The target is a putative toxin component of a toxin-antitoxin system, PIN family, from the TACK group.

Target sequence: MKIVLDTNVLISALIKEGKPRNLLFEILRNHELVISREILEEVVIIANEPKIQKYVEQENIADFLRDLANSGSFVRIRSRFRAVKEDADDDAVLRTAIDGKASFIVSGDSHLLGMRRFRKVRIVTVAEMLRAFENNSI

Starting nanobody, numbered sequentially along the chain: QVQLVESGGGLVRPGGSLRLSCAASGSISRFPLMGWYRQAPGKQRELVARITRDGRTDYADSVKGRFTISRDNAKNAVYLQMNSLKPEDTAVYYCNAISLESVIGSYWGQGTQVTVSS

In silico complex, binder last:
Amino acid sequence: MKIVLDTNVLISALIKEGKPRNLLFEILRNHELVISREILEEVVIIANEPKIQKYVEQENIADFLRDLANSGSFVRIRSRFRAVKEDADDDAVLRTAIDGKASFIVSGDSHLLGMRRFRKVRIVTVAEMLRAFENNSI
Amino acid sequence: QVQLVESGGGLVRPGGSLRLSCAASGSISRFPLMGWYRQAPGKQRELVARITRDGRTDYADSVKGRFTISRDNAKNAVYLQMNSLKPEDTAVYYCNAISLESVIGSYWGQGTQVTVSS
Repeated sequence: MKIVLDTNVLISALIKEGKPRNLLFEILRNHELVISREILEEVVIIANEPKIQKYVEQENIADFLRDLANSGSFVRIRSRFRAVKEDADDDAVLRTAIDGKASFIVSGDSHLLGMRRFRKVRIVTVAEMLRAFENNSI
Repeated sequence: QVQLVESGGGLVRPGGSLRLSCAASGSISRFPLMGWYRQAPGKQRELVARITRDGRTDYADSVKGRFTISRDNAKNAVYLQMNSLKPEDTAVYYCNAISLESVIGSYWGQGTQVTVSS
């Protein structure tokens, strides 16, 4: 399956053990992580904020970015729609999913989750995505 | 692949100003993040200021209101305007860029010395 992880899910996977990291590894092993340059750029920006740099070293950030770039499926964004006016990062996630023909977006963001669906793309939590993999119902 | 060269360091009295420049050998428009770090003798390198591709900035608390980072993609340069300099600003200042192309990682300049002393 083709899955987009929003930036905050990716940052959570970077900084500690937990469900976001387990989900990332499951997708990289058995599914397809759809990514774009725009998502990777936002990961760079957030990971290098002073509050995040207290928890990760530059080499850990660099290794993570290389793993995503080497193991993910890159899409060039061609869509120009705006569905979330106040959050350009959310629009980049939506455009990545549409142009990459993803089935799911995994997010913790209430704005994206409140949409529940965008066109043919389902928007779910980390827990919902992991539960769906366990049930083999997708 | 990309080389970063800092300039504009020197000796200045407290309360003085300096402008640091970081010249890149290639296009900086491809870097999502560039910044300035500094390292004083016996201390760890610390973030001073950073700037994104679209011009968003962030500063260390110790330099807020005194330093201004800027980015000129047409000139392939990043600048640090340093005003109201204090002795504690004495350090080697390093330019940094983050690349997501070719070889992903951090790129560092060789540094420029800034000394604030009477």

All structures and effects on binding described here come from prediction, not from laboratory measurement.

## Design 1: P32R/L100K

The binder's P32, in CDR1, rests against target E41, while L100, in CDR3, packs against target L40, E41, V44 and L65. Together the replacements are predicted to weaken binding sharply, leaving no reliable pose. Burying lysine in a largely hydrophobic patch is a plausible cause, but P32R may contribute. The starting sequence remains the working design.

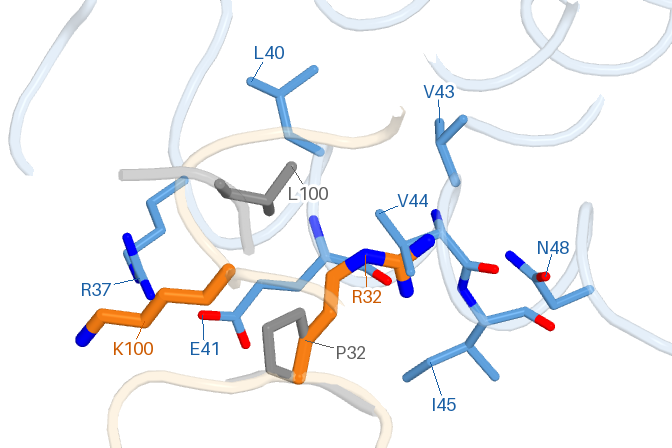
P32R/L100K laid onto the earlier pose near target L40, E41 and V44, with old side chains gray, new ones orange and target residues blue. These views use one predicted model apiece and draw its polar contacts as dashes; some don't hold up in repeat predictions, and the text doesn't count them.

## Design 2: R30Y

R30, in CDR1, makes a backbone hydrogen bond with target R37. Tyrosine here seems to hurt predicted binding and is dropped. The model finds no dependable pose, and since a backbone bond need not depend on the side chain, the cause is unclear.

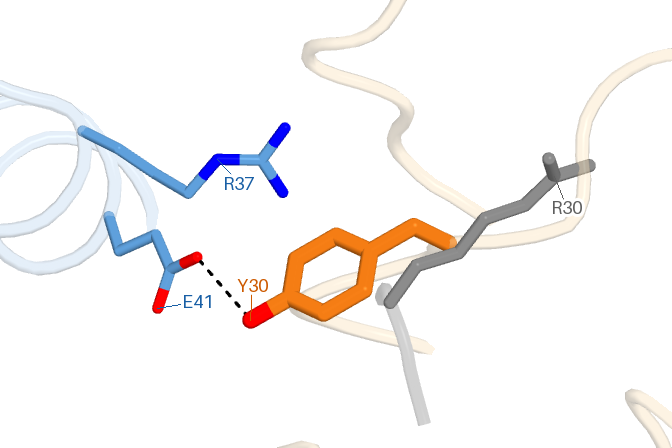
R30Y beside target R37 and E41.

## Design 3: R53K/V103M

R53, in CDR2, forms a salt bridge with target E41 but lies near the like-charged R37. V103, in CDR3, has no steady contact. The pair makes the binder stickier in the model and becomes the working design.

K53 keeps both charge interactions, and M103 reaches target L65. Framework L47 also meets target P50, while R30's hydrogen bond and some packing on target V44 disappear. Methionine's longer hydrophobic reach may help, though neither replacement is isolated.

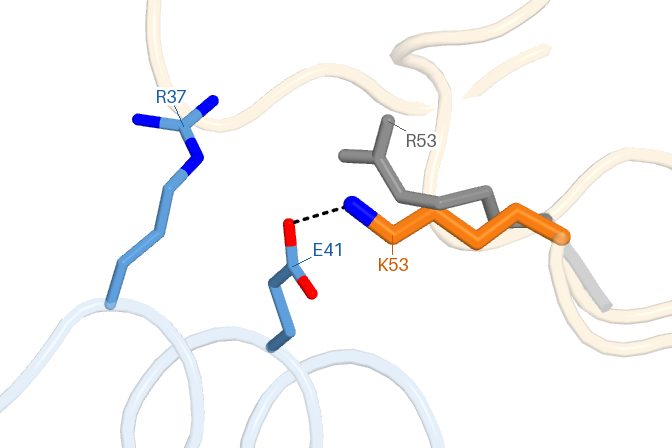
R53K beside target R37 and E41.

## Design 4: K53I/I98L

K53 pairs with target E41, and I98, in CDR3, packs against target V44 and N48. Computed against the working design, the outcome is strongly negative, and both replacements are discarded. No trustworthy pose emerges. Isoleucine cannot keep the salt bridge, and leucine moves the side-chain branch at 98, so either could be responsible.

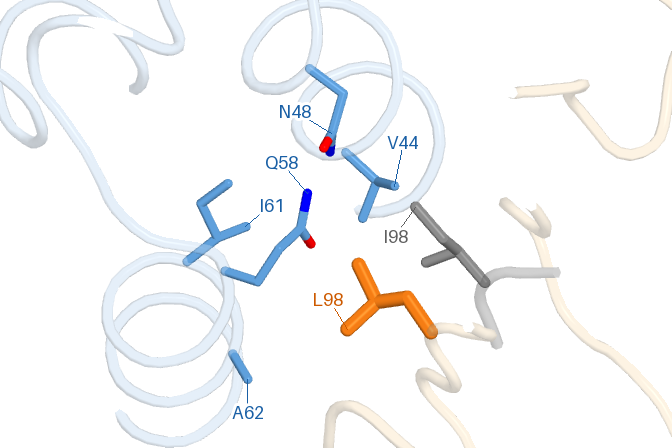
I98L near target V44 and N48.

## Design 5: K53R/E101S

K53 bridges to target E41, and E101, in CDR3, to target R37. Introducing these replacements greatly decreases predicted affinity, so neither is kept. The complex has no well-defined pose. Arginine at 53 already made its salt bridge in the starting design, which casts more suspicion on the lost negative charge at 101 without proving it responsible.

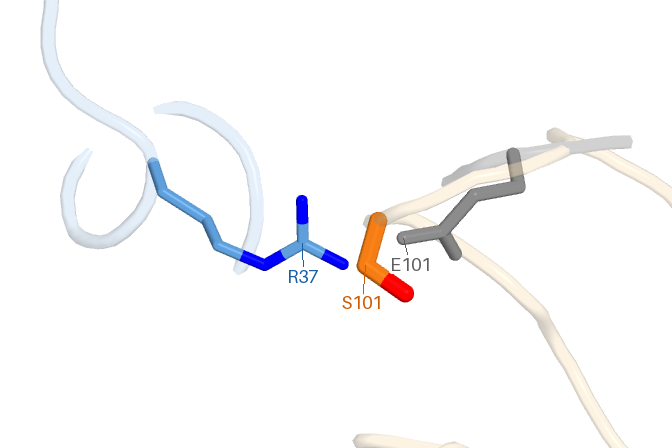
E101S laid onto the earlier pose beside target R37.

## Design 6: I104F/G105E

In CDR3, I104 now touches only target A62, and G105 has no steady partner. I104F/G105E improves predicted binding and is carried forward.

F104 spreads across target V44, Q58, I61, A62 and L65, whereas E105 makes no steady contact. The broad ring probably covers this mostly nonpolar helical surface better than isoleucine, although the pair alone cannot establish that. The gain comes despite the loss of E101's salt bridge to target R37.

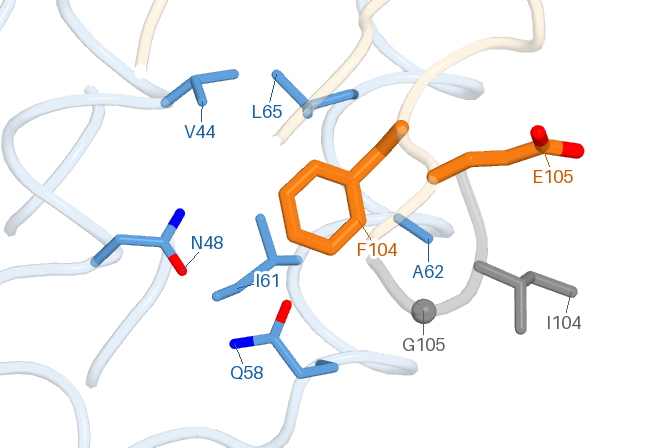
I104F/G105E, with the old binder laid onto the new pose, near target V44, I61, A62 and L65.

## Design 7: P32I/R56G

P32 lies against target E41, and R56, in CDR2, forms a salt bridge with target E42. These replacements are predicted to weaken binding severely and are set aside. The model cannot place the binder with confidence. Glycine removes a charge pair, and losing proline may loosen CDR1, but the two effects cannot be separated.

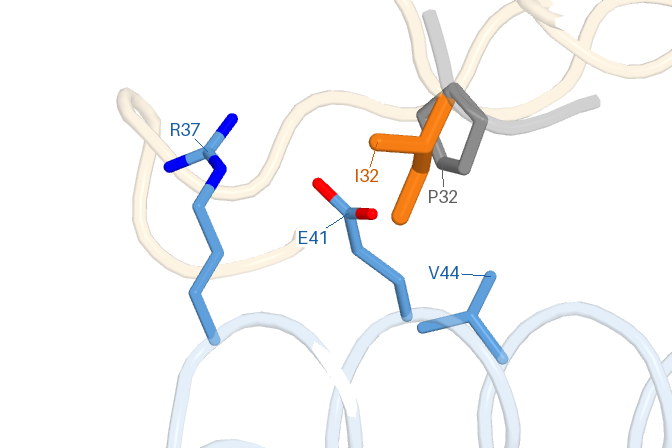
P32I near target R37, E41 and V44.

## Design 8: L100I

L100 packs against target L40, E41 and V44. Isoleucine appears to help predicted binding and joins the working design.

I100 keeps L40 and E41 and trades V44 for R37. Around it, R30's hydrogen bond and E101's salt bridge to target R37 return, and K53 packs against target E41, while F104 leaves target Q58 and I61. Branching closer to the backbone may seat the loop more favorably against this helix.

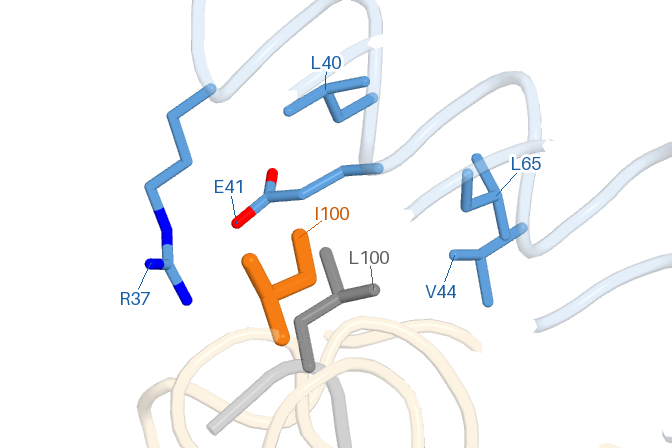
L100I among target R37, L40, E41 and V44.

## Design 9: I100L/S106G

I100 contacts target R37, L40 and E41, while S106, in CDR3, only grazes target Q58. The modelled binder becomes much less sticky, and the working design stands.

L100 touches the same three residues and G106 has no steady contact. R30's hydrogen bond goes, as does the packing of K53 on target E41 and I98 on target V44. Undoing L100I presumably explains part of the loss, and a flexible glycine may add to it.

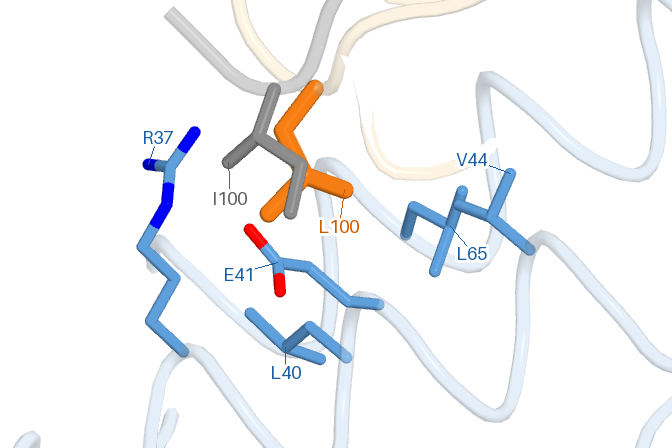
I100L among target R37, L40, E41 and V44.

## Design 10: I98V/F104I

I98 packs against target V44 and N48, and F104 now covers target V44, A62, L65, R66 and A69. The computed outcome is negative for binding, so the pair is not adopted.

V98 only brushes its two partners, I104 retains just A62, and R30 loses its hydrogen bond. Both smaller side chains probably leave the surface underfilled.

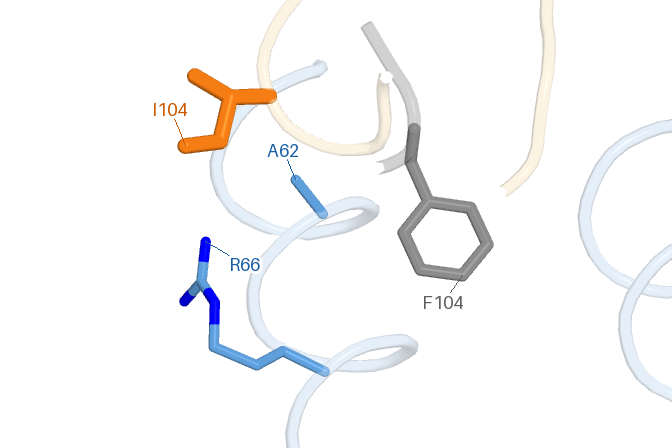
F104I, with the old binder laid onto the new pose, near target A62 and R66.

## Design 11: S102R/F104I

S102, in CDR3, has no steady contact, while F104 spans the target patch from V44 to A69. Introducing this pair lowers predicted affinity by a wide margin, and it goes no further.

R102 finds no partner. I104 touches target V44, I61, A62 and L65 but misses R66 and A69. Losing the ring is the more visible change, though arginine may have a cost of its own.

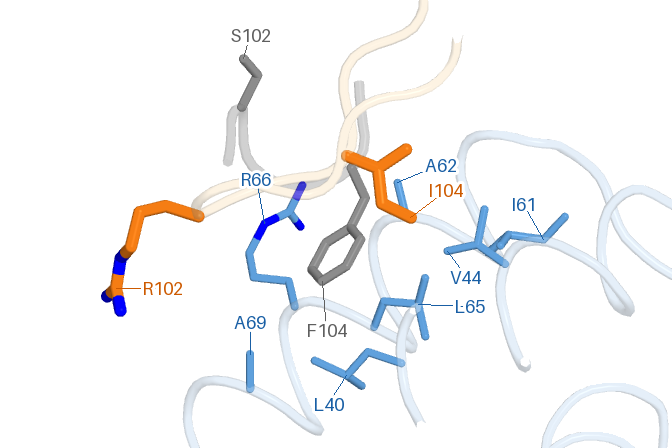
S102R/F104I near target V44, A62, L65 and R66.

## Design 12: F104I

Here only F104 changes, the residue lying across target V44, A62, L65, R66 and A69. F104I greatly weakens predicted binding, so phenylalanine stays.

I104 again reaches V44, I61, A62 and L65, but the backbone hydrogen bonds from M103 to target R66 and from R30 to target R37 are lost. The ring evidently matters in its own right, perhaps by steadying the whole pose. The contacts do not explain why the loss was smaller with I98V also present.

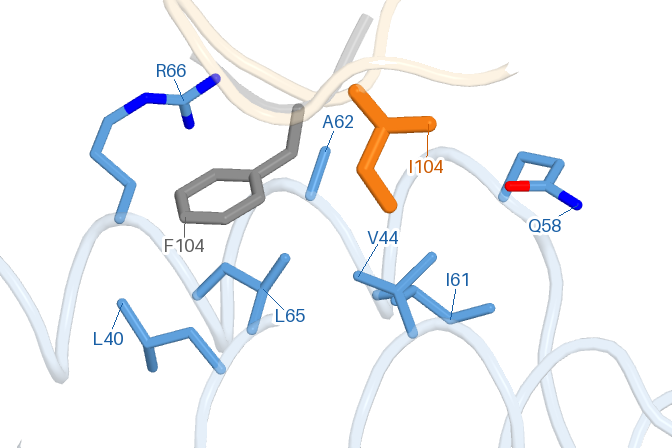
F104I among target V44, I61, A62, L65 and R66.

## Design 13: T52A

T52, in CDR2, packs against target I45. Alanine leaves predicted binding about as it is, and the working design keeps threonine. A52 still touches I45, suggesting that a methyl group suffices. Elsewhere, binder L33 meets target N48, and binder D58 reaches target P50 but approaches the like-charged E49.

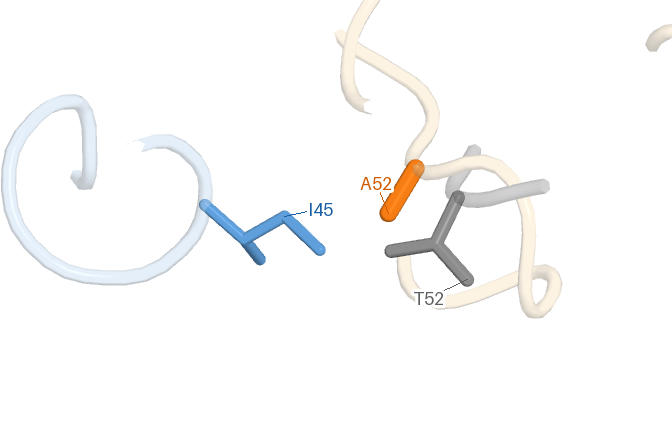
T52A beside target I45.

## Design 14: M103R

M103 packs against target R66 and makes a backbone hydrogen bond with it. Arginine seems roughly neutral for predicted binding and is not taken up. R103 has no steady contact, and F104 exchanges target R66 for I61. The methionine contacts therefore look dispensable in this setting.

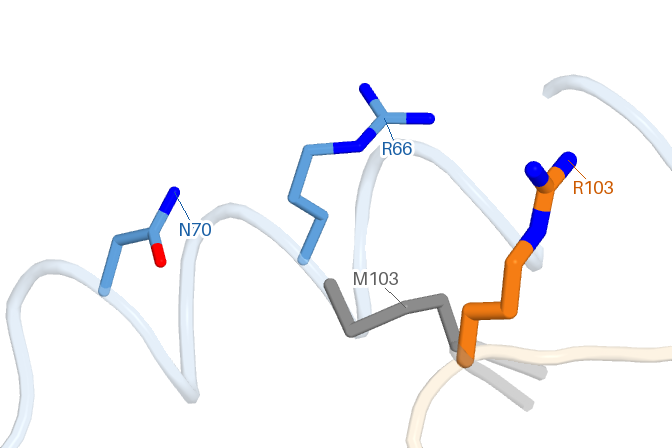
M103R near target R66 and N70.

## Design 15: K53Y/I100L

K53 packs against target E41 and forms a salt bridge with it, while I100 touches target R37, L40 and E41. The pair makes the binder less sticky in the model and is dropped.

Y53 has no steady partner, and L100 shifts from R37 to V44. New salt bridges, from R30 to target E41 and from R56 to target D89, accompany the loss of both backbone hydrogen bonds at R30 and M103. Leucine was already less favored at 100, so tyrosine's share is uncertain.

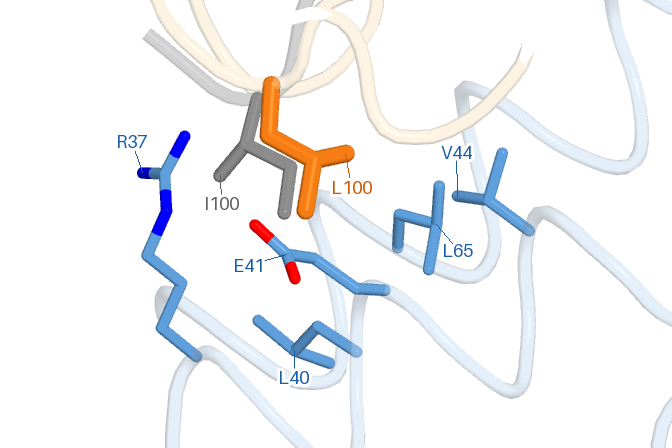
I100L near target R37, L40, E41 and V44.

## Design 16: I98L/S106T

I98 rests on target V44 and N48, and S106 lightly touches target Q58. The computed outcome is strongly negative, and the working design is unchanged.

L98 keeps only V44, and T106 has no steady contact. These small changes hardly explain so large a loss. A disturbed CDR3 shape is possible, but neither replacement is tested alone.

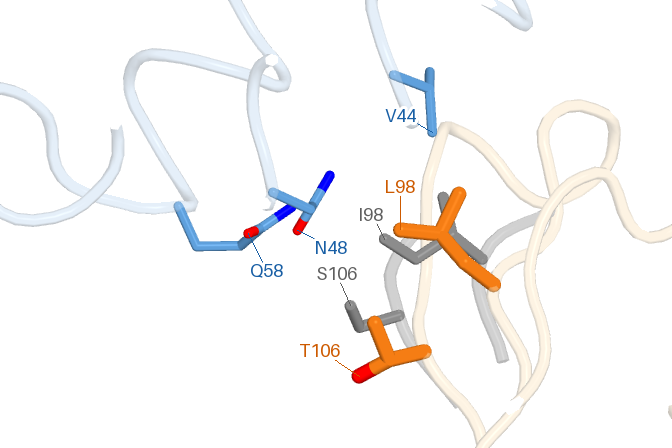
I98L/S106T near target V44, N48 and Q58.

## What this target wants

The best overall is design 8, carrying R53K/L100I/V103M/I104F/G105E. It is predicted to bind far better than the start, with moderate confidence in the interface.

Final sequence: QVQLVESGGGLVRPGGSLRLSCAASGSISRFPLMGWYRQAPGKQRELVARITKDGRTDYADSVKGRFTISRDNAKNAVYLQMNSLKPEDTAVYYCNAISIESMFESYWGQGTQVTVSS

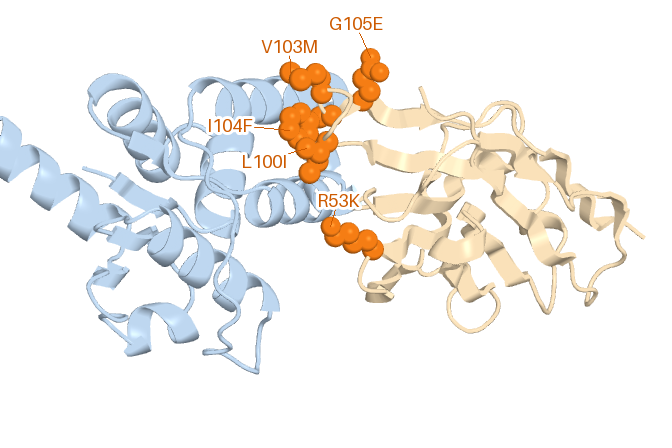
The whole final complex, with the target pale blue, the binder pale orange and side chains that differ from the start as orange spheres.

The predictions favor a hydrophobic CDR3 laid across the target's helices. Single replacements give the firmest support to phenylalanine over isoleucine at binder position 104, covering target V44, A62, L65, R66 and A69, and to isoleucine over leucine at 100, against target R37, L40 and E41. Isoleucine also looks preferable at 98, against target V44 and N48, although it was only changed in pairs.

Around this core, the models favor complementary charges: binder K53 with target E41, R56 with E42, and E101 with R37. Designs replacing these with uncharged residues all score worse, but each carries a second replacement. Binder R50 pairs with target E49 and hydrogen-bonds to the I45 backbone, though its importance is untested. Positions 52 and 103 tolerate alanine and arginine respectively, and the value of E105 is unknown.

The predictions argue against losing the ring at 104, returning to leucine at 100, or putting tyrosine at 30. On weaker evidence from paired replacements, they also discourage a charge at 100 and changes to P32 or S106.